How does a small protein grip a helical surface that is largely greasy but has charges along its edges? That is the problem at this site on SarZ, an HTH-type transcriptional regulator from Bacillota. Leucine, methionine and phenylalanine offer nonpolar surface to bury, while the aspartate and lysines beside them need either water or a polar partner.

Here is the target: MEPYDPLKLENQICFPLYALSREVIKLYTPILDKIGLTYTQYIVMLVMWENETILFKDLATTLHLDSGTLTAVVKKLERSGWVTKNRTLQDDRSVEVKLTQQGVEAKKDAVEIPQRLFANFEGDLDELMQLKLLLDKTLEKLNQTKRVADRKEERNGFL

And here is our starting minibinder, 63 residues long: HRFPRSIFEGMSDAEAFYGSFRAYREARRRLGPLADTPEGERASREAARRFVREWNEYKREQQ

Predicted starting complex, target first:
Amino acid sequence: MEPYDPLKLENQICFPLYALSREVIKLYTPILDKIGLTYTQYIVMLVMWENETILFKDLATTLHLDSGTLTAVVKKLERSGWVTKNRTLQDDRSVEVKLTQQGVEAKKDAVEIPQRLFANFEGDLDELMQLKLLLDKTLEKLNQTKRVADRKEERNGFL
Amino acid sequence: HRFPRSIFEGMSDAEAFYGSFRAYREARRRLGPLADTPEGERASREAARRFVREWNEYKREQQ
């Protein structure tokens, strides 16, 4: 049995992350439905409310989304009138996403969302804060590993 | 050392949670490049922990 301990679900570090991701999104759904957003649209808008204008590639990098997924989400937000997607005047290959005036005003409808979600986490604040910091550090380390691998491929000529 | 007591007035647990991350980010900003050292990360986390500790003390005093 010892050789198969790595295959036991209870020993998996990644499964709790997967399960928590899904459970948190379920908590958002009733709140976000009131303003017509999915979770992925909401996190795009969080970035847009901080930046007003951002390169599409930087938006994808910030959110850890592939370009196909982000394209679909941005297209829906554009159809709703909250953002626009245009090629930049400085670089024909660069695409930027801009917040519209309607998108700016929608921020007021969203300001209570983080607090309403927080009401579902009536636990030790210190534990929740430390969990957030650990998650951020872990995500940063995984991103650093990817950047190192990408640089090695470029140096070695793998495109 | 301590956060002004006035910042806690009228604060909810949710607001205190987000306040702890403002404390973390402010500590990192003051450290600049040193924030990415083990010592800098520890100091930044301590700022966040101190915020939560002082919020919990404030709440107990209001009961």

The binder presents two helices. The first lays A14, F17, Y18, F21 and Y24 along the target from P114 to L133, and the second brings A48, R49 and V52 against the stretch from L125 to Q130. Throughout, residues numbered above 100 belong to the target. Every structure and outcome we discuss is computed, so statements about binding describe the quality of a predicted interface, untested by experiment. We compare each candidate with the baseline, meaning the best design so far.

## Candidate 1: V52H

We begin on the binder's second helix with V52H, and predicted binding is weaker. Valine rests against the target's L125 and D126, whereas the histidine variant cannot be placed reliably on the target. A larger, more polar ring plausibly suits this spot less well than a compact hydrocarbon. We keep valine.

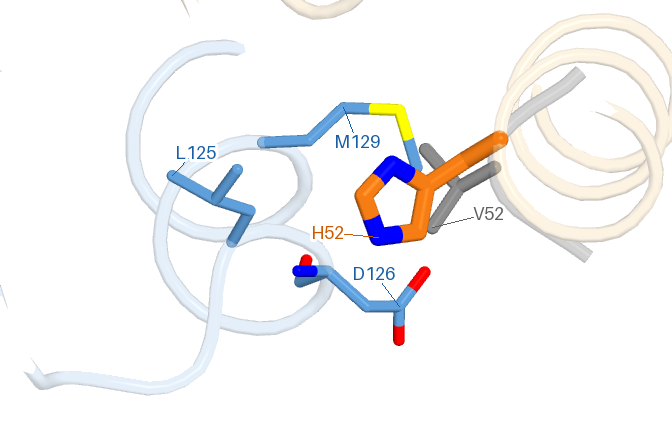
V52H beside target L125, D126 and M129, with the old side chain in gray, the new one in orange and target residues in blue. The close-ups each come from a single predicted structure, whose polar contacts are dashed; the discussion ignores those that don't recur across predictions.

## Candidate 2: F17N

On the first helix, F17N ranks worse. The phenylalanine lies against the target's F118, L128 and M129, all nonpolar. With asparagine, the binding arrangement becomes uncertain. We can infer that a short amide, which needs hydrogen bonds, is a poor replacement in such oily surroundings, and the baseline stands.

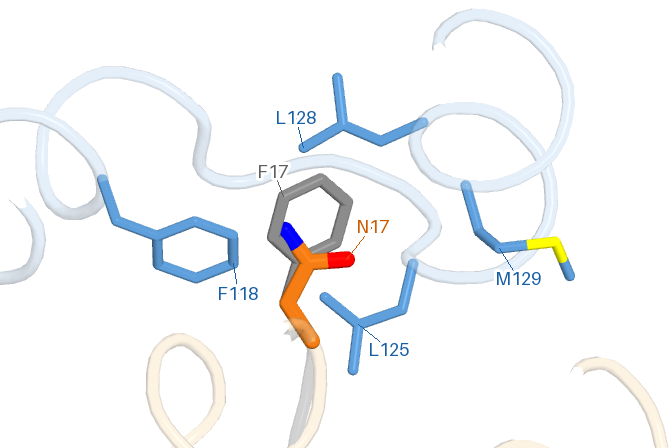
F17N, laid onto the earlier design's pose, with target F118, L125, L128 and M129.

## Candidate 3: F21L

One turn along that helix, F21L is predicted to boost binding greatly. Phenylalanine touches the target's M129, K132 and L133; leucine keeps K132 and L133 but lets go of M129. The binder's R28 also ends up near the target's K137, a pairing of like charges. Neither shift explains the gain, though leucine may simply fit the space more comfortably. F21L enters the baseline.

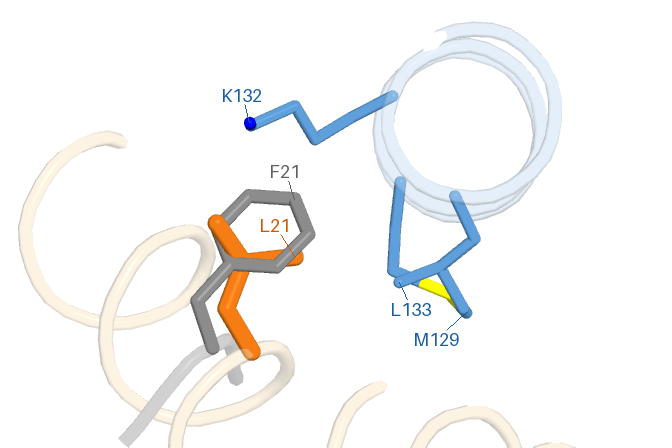
F21L with target M129, K132 and L133.

## Candidate 4: A48W

With A48W, on the second helix, the design ranks far worse. Alanine's methyl group sits directly against the target's M129, and with tryptophan no dependable model of the complex emerges. The likely reading is that the helices approach too closely here to admit an indole ring. Alanine stays.

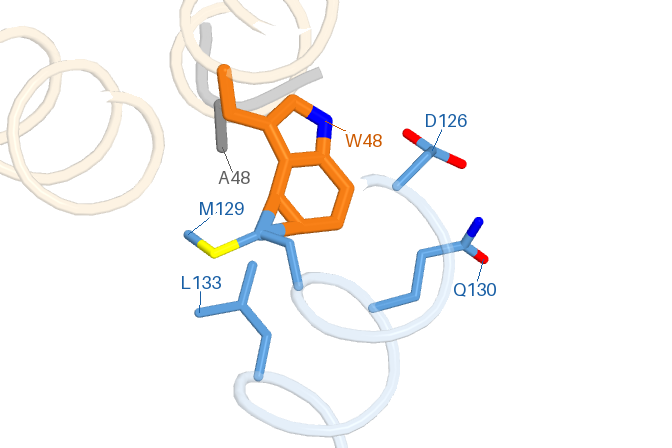
A48W with target D126, M129, Q130 and L133.

## Candidate 5: W55Y

Farther down the second helix, W55Y leaves predicted binding about the same. Tryptophan only grazes the target's L125, while tyrosine settles against it. Notice that a closer contact need not make a better interface overall. The baseline does not change.

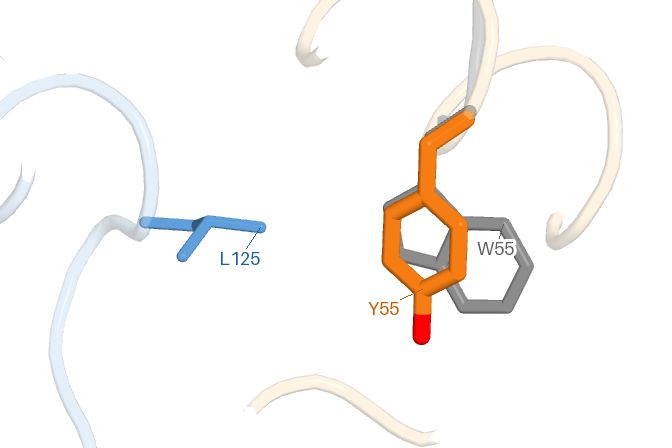
W55Y beside target L125.

## Candidate 6: E41W

Toward the other end of that helix, E41W ranks about level with the baseline. Glutamate hardly reaches the target's K137, but tryptophan covers L133, L134 and K137, and the binder's R28 is no longer near that lysine. These changes look helpful, so the contacts leave the tie unexplained. Perhaps giving up a negative charge near K137 offsets them. We retain glutamate.

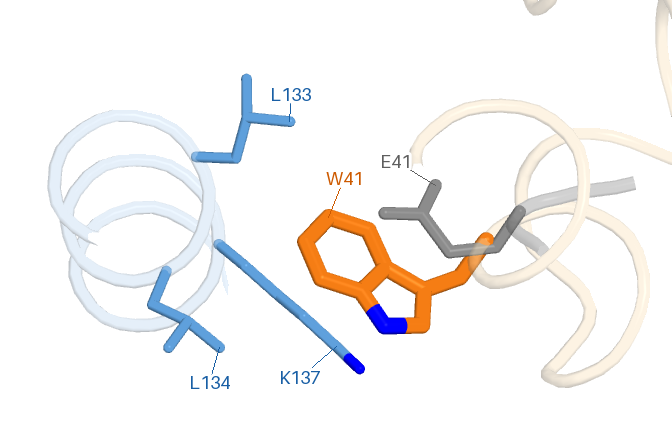
E41W with target L133, L134 and K137.

## Candidate 7: F3E and D36S

Two loop mutations, F3E and D36S, together underperform in silico. Neither binder position touches the target consistently, before or after, so the interface offers no explanation. An effect on the binder's own fold is possible, but we cannot assign it to either mutation. Both are dropped.

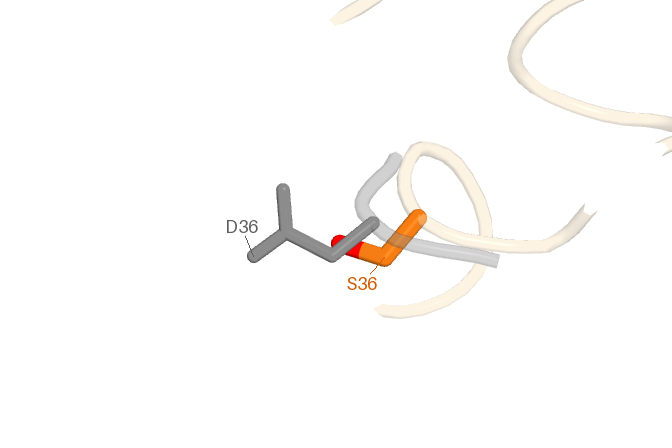
D36S, with no target residue close enough to be drawn.

## Candidate 8: D13N and E15K

Pairing D13N, in the loop before the first helix, with E15K, just inside that helix, is expected to reduce affinity. Position 13 still brushes the target's F118 and L125, and now F121 too, while position 15 loses its faint contact with Q115. The binder's R28 again leaves K137. Removing two acids and adding a base may unsettle the start of the helix, where negative charge is generally stabilizing. Neither mutation goes forward.

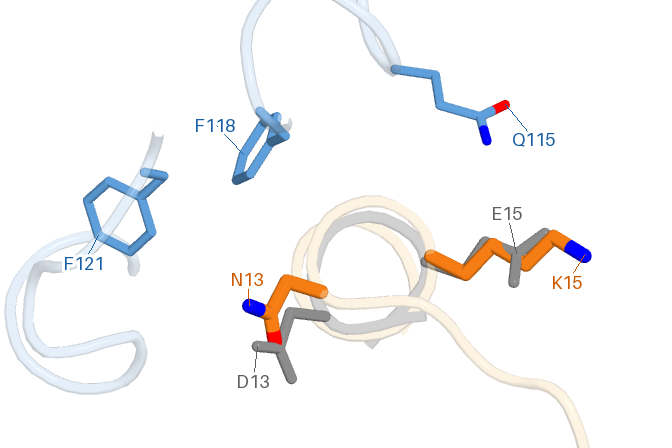
D13N and E15K with target Q115, F118 and F121.

## Candidate 9: F17I and R45Y

Now we change both helices, with F17I and R45Y, and predicted binding is much weaker. In this baseline, F17 spans the target's F118, L125, L128, M129 and K132; isoleucine holds only L125 and M129. Tyrosine at 45 leans on L133, which arginine merely skims. Elsewhere, the binder's D13 meets L125, V52 meets M129, and R28 parts from K137. The lost ring at 17 is a reasonable suspect, although this pair cannot separate the effects. We discard both.

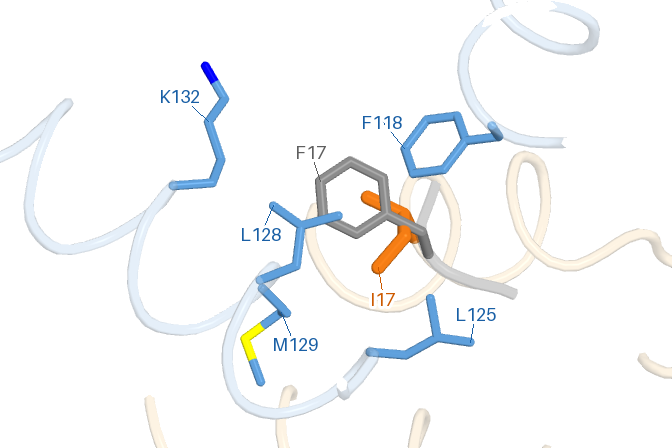
F17I with target F118, L125, L128, M129 and K132.

## Candidate 10: R45V

R45V, on its own, outperforms the baseline in silico. Arginine makes glancing contact with the target's Q130, L133, L134 and K137, and valine just brushes L133. The binder's R28 also moves away from K137. With no new packing, the benefit may come from having less positive charge near that lysine, though R28's departure has not been sufficient in other candidates. We carry R45V forward alongside F21L.

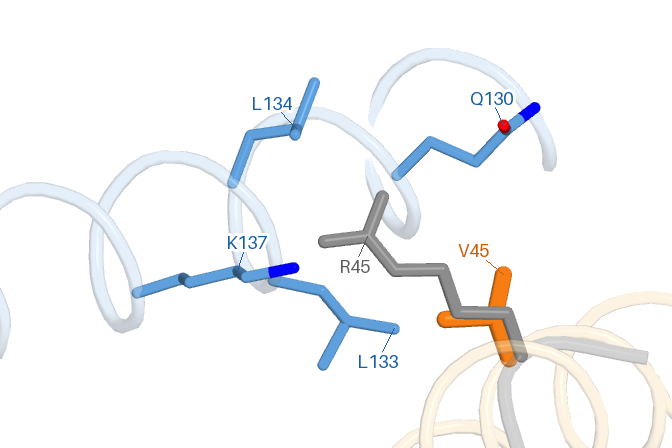
R45V with target Q130, L133, L134 and K137.

## Candidate 11: L21H

Back on the first helix, L21H is predicted to diminish binding sharply. Leucine sits firmly on the target's K132 and L133, whereas histidine only skirts those residues and D136. The binder's V52 gains M129, without making up the difference. A flat, polar ring probably cannot match leucine's fit against L133 and the hydrocarbon stem of K132. Leucine remains.

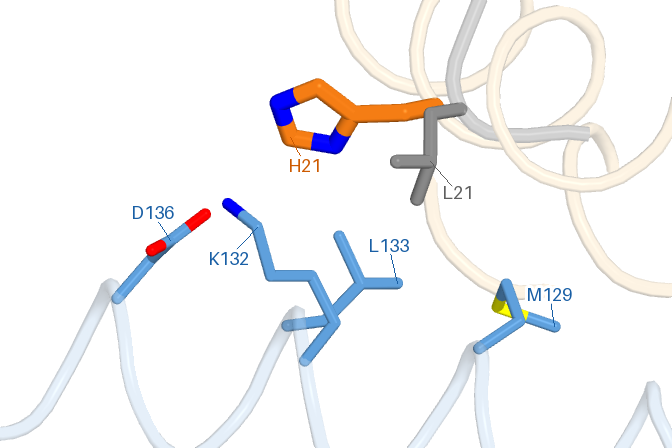
L21H with target M129, K132, L133 and D136.

## Candidate 12: A14L and W55Y

Combining A14L on the first helix with W55Y on the second is expected to enhance affinity. Alanine contacts the target's F118, and the longer leucine reaches Q115 as well. Tyrosine once more firms up the contact with L125. Since W55Y alone makes little difference on an earlier baseline, leucine's extra reach is the likelier contributor, but we have not seen A14L alone. Both join the baseline.

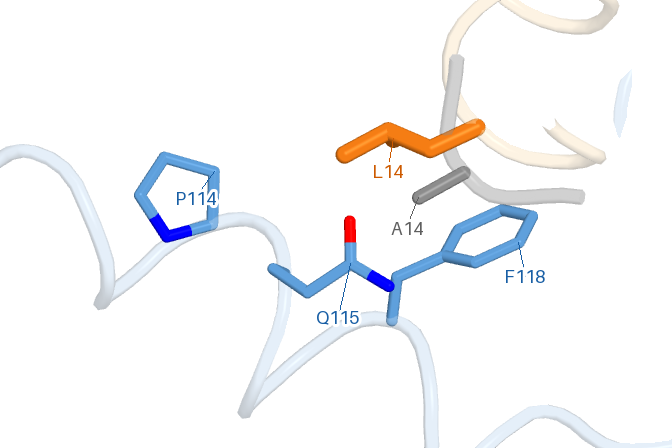
A14L with target P114, Q115 and F118.

## Candidate 13: L21F

L21F restores the starting residue, and the design ranks far worse. Leucine engages the target's K132 and L133, while phenylalanine now retains only L133. This agrees with the opposite swap in candidate 3. Both residues are hydrophobic, so shape seems to matter here beyond greasiness. We stay with leucine.

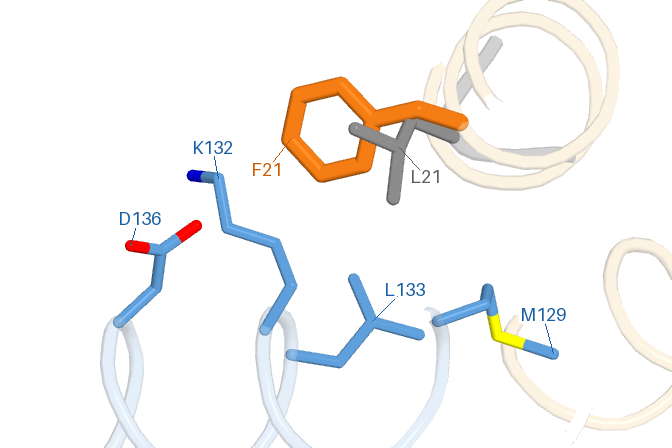
L21F with target M129, K132, L133 and D136.

## Candidate 14: F17I

Taken alone, F17I underperforms by a wide margin in silico. Isoleucine keeps the target's L125 and M129 but gives up F118, L128 and K132. New contacts, from the binder's D13 to L125 and L14 to P114, do not compensate. This isolates our suspect from candidate 9: a shorter, branched side chain apparently cannot span the patch that the ring covers. F17 stays.

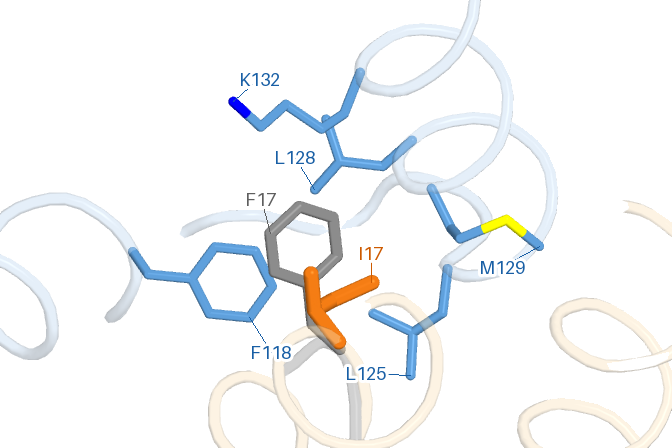
F17I among target F118, L125, L128, M129 and K132.

## Candidate 15: F17E and A48I

When F17E and A48I come together, predicted binding is far weaker. In the baseline, both positions touch the target's M129, with F17 also covering the surrounding patch. The variant has no trustworthy placement. A charge on nonpolar surface and extra bulk in a narrow gap could each be costly, and we cannot tell their shares apart. The baseline holds.

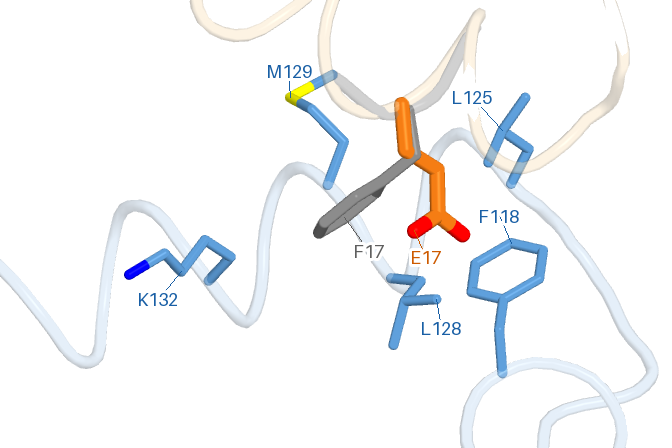
F17E, laid onto the earlier design's pose, with target F118, L125, L128, M129 and K132.

## Candidate 16: R49M

On the second helix, R49M is expected to reduce affinity substantially. Arginine forms a salt bridge with the target's D126 and lies along M129 and Q130. Methionine preserves only the M129 contact, and the binder's E41 also loses its hold on K137. Methionine can mimic arginine's nonpolar stem but lacks its charged tip, which suggests that the salt bridge matters. We keep arginine.

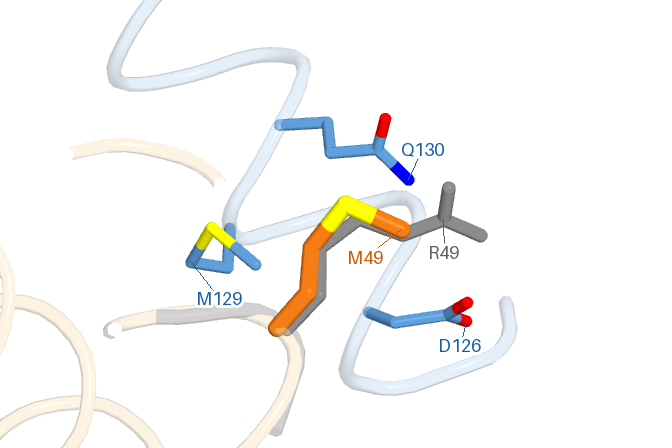
R49M with target D126, M129 and Q130.

## Candidate 17: L21A and R49Y

L21A with R49Y, a mutation on each helix, ranks far worse. The baseline has leucine on the target's K132 and L133 and arginine paired with D126; the variant's position is too uncertain for us to read contacts. Alanine presumably falls short of leucine's reach, and tyrosine cannot supply a salt bridge, but either or both could be responsible. Neither is adopted.

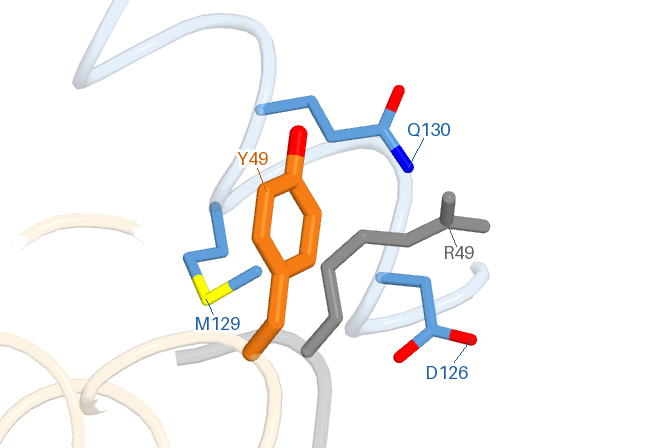
R49Y with target D126, M129 and Q130.

## The resulting design and what the target asks for

The best design overall is candidate 12, which carries A14L, F21L, R45V and W55Y. It ranks far better than the start, and its interface is predicted with confidence.

Its sequence is: HRFPRSIFEGMSDLEAFYGSLRAYREARRRLGPLADTPEGERASVEAARRFVREYNEYKREQQ

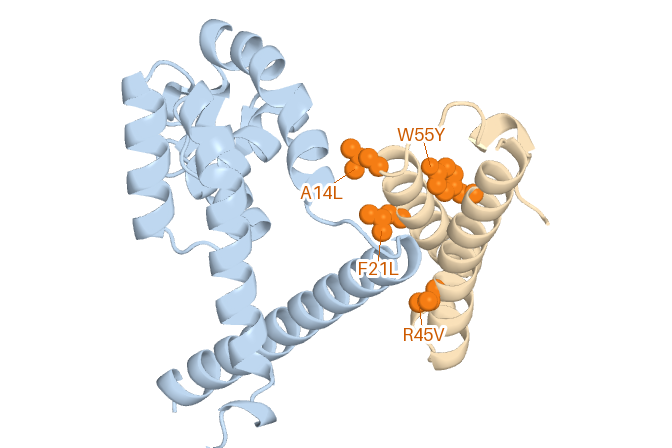
The whole final complex, with the target in pale blue, the binder in pale orange and side chains that differ from the start as orange spheres.

So what does SarZ want from a binder? On the first helix, the predictions favor hydrophobic residues of particular shapes: phenylalanine at 17 to span the target's F118, L125, L128, M129 and K132, and leucine at 21 against K132 and L133. Leucine at 14 probably helps by covering Q115 and F118.

On the second helix, they favor a small alanine at 48 against M129, a compact valine at 52 beside L125, and arginine at 49 to pair with D126. At the edge, valine is preferred to arginine at 45, and the binder's E41 forms a salt bridge with K137 in the final model. Position 55 appears to accept either tyrosine or tryptophan.

The predictions disfavor polar or shorter side chains at 17, rings at 21, bulk at 48, histidine at 52 and losing the charge at 49. Above all, they favor matching shape and charge at each position, since added contact alone does not reliably improve predicted binding.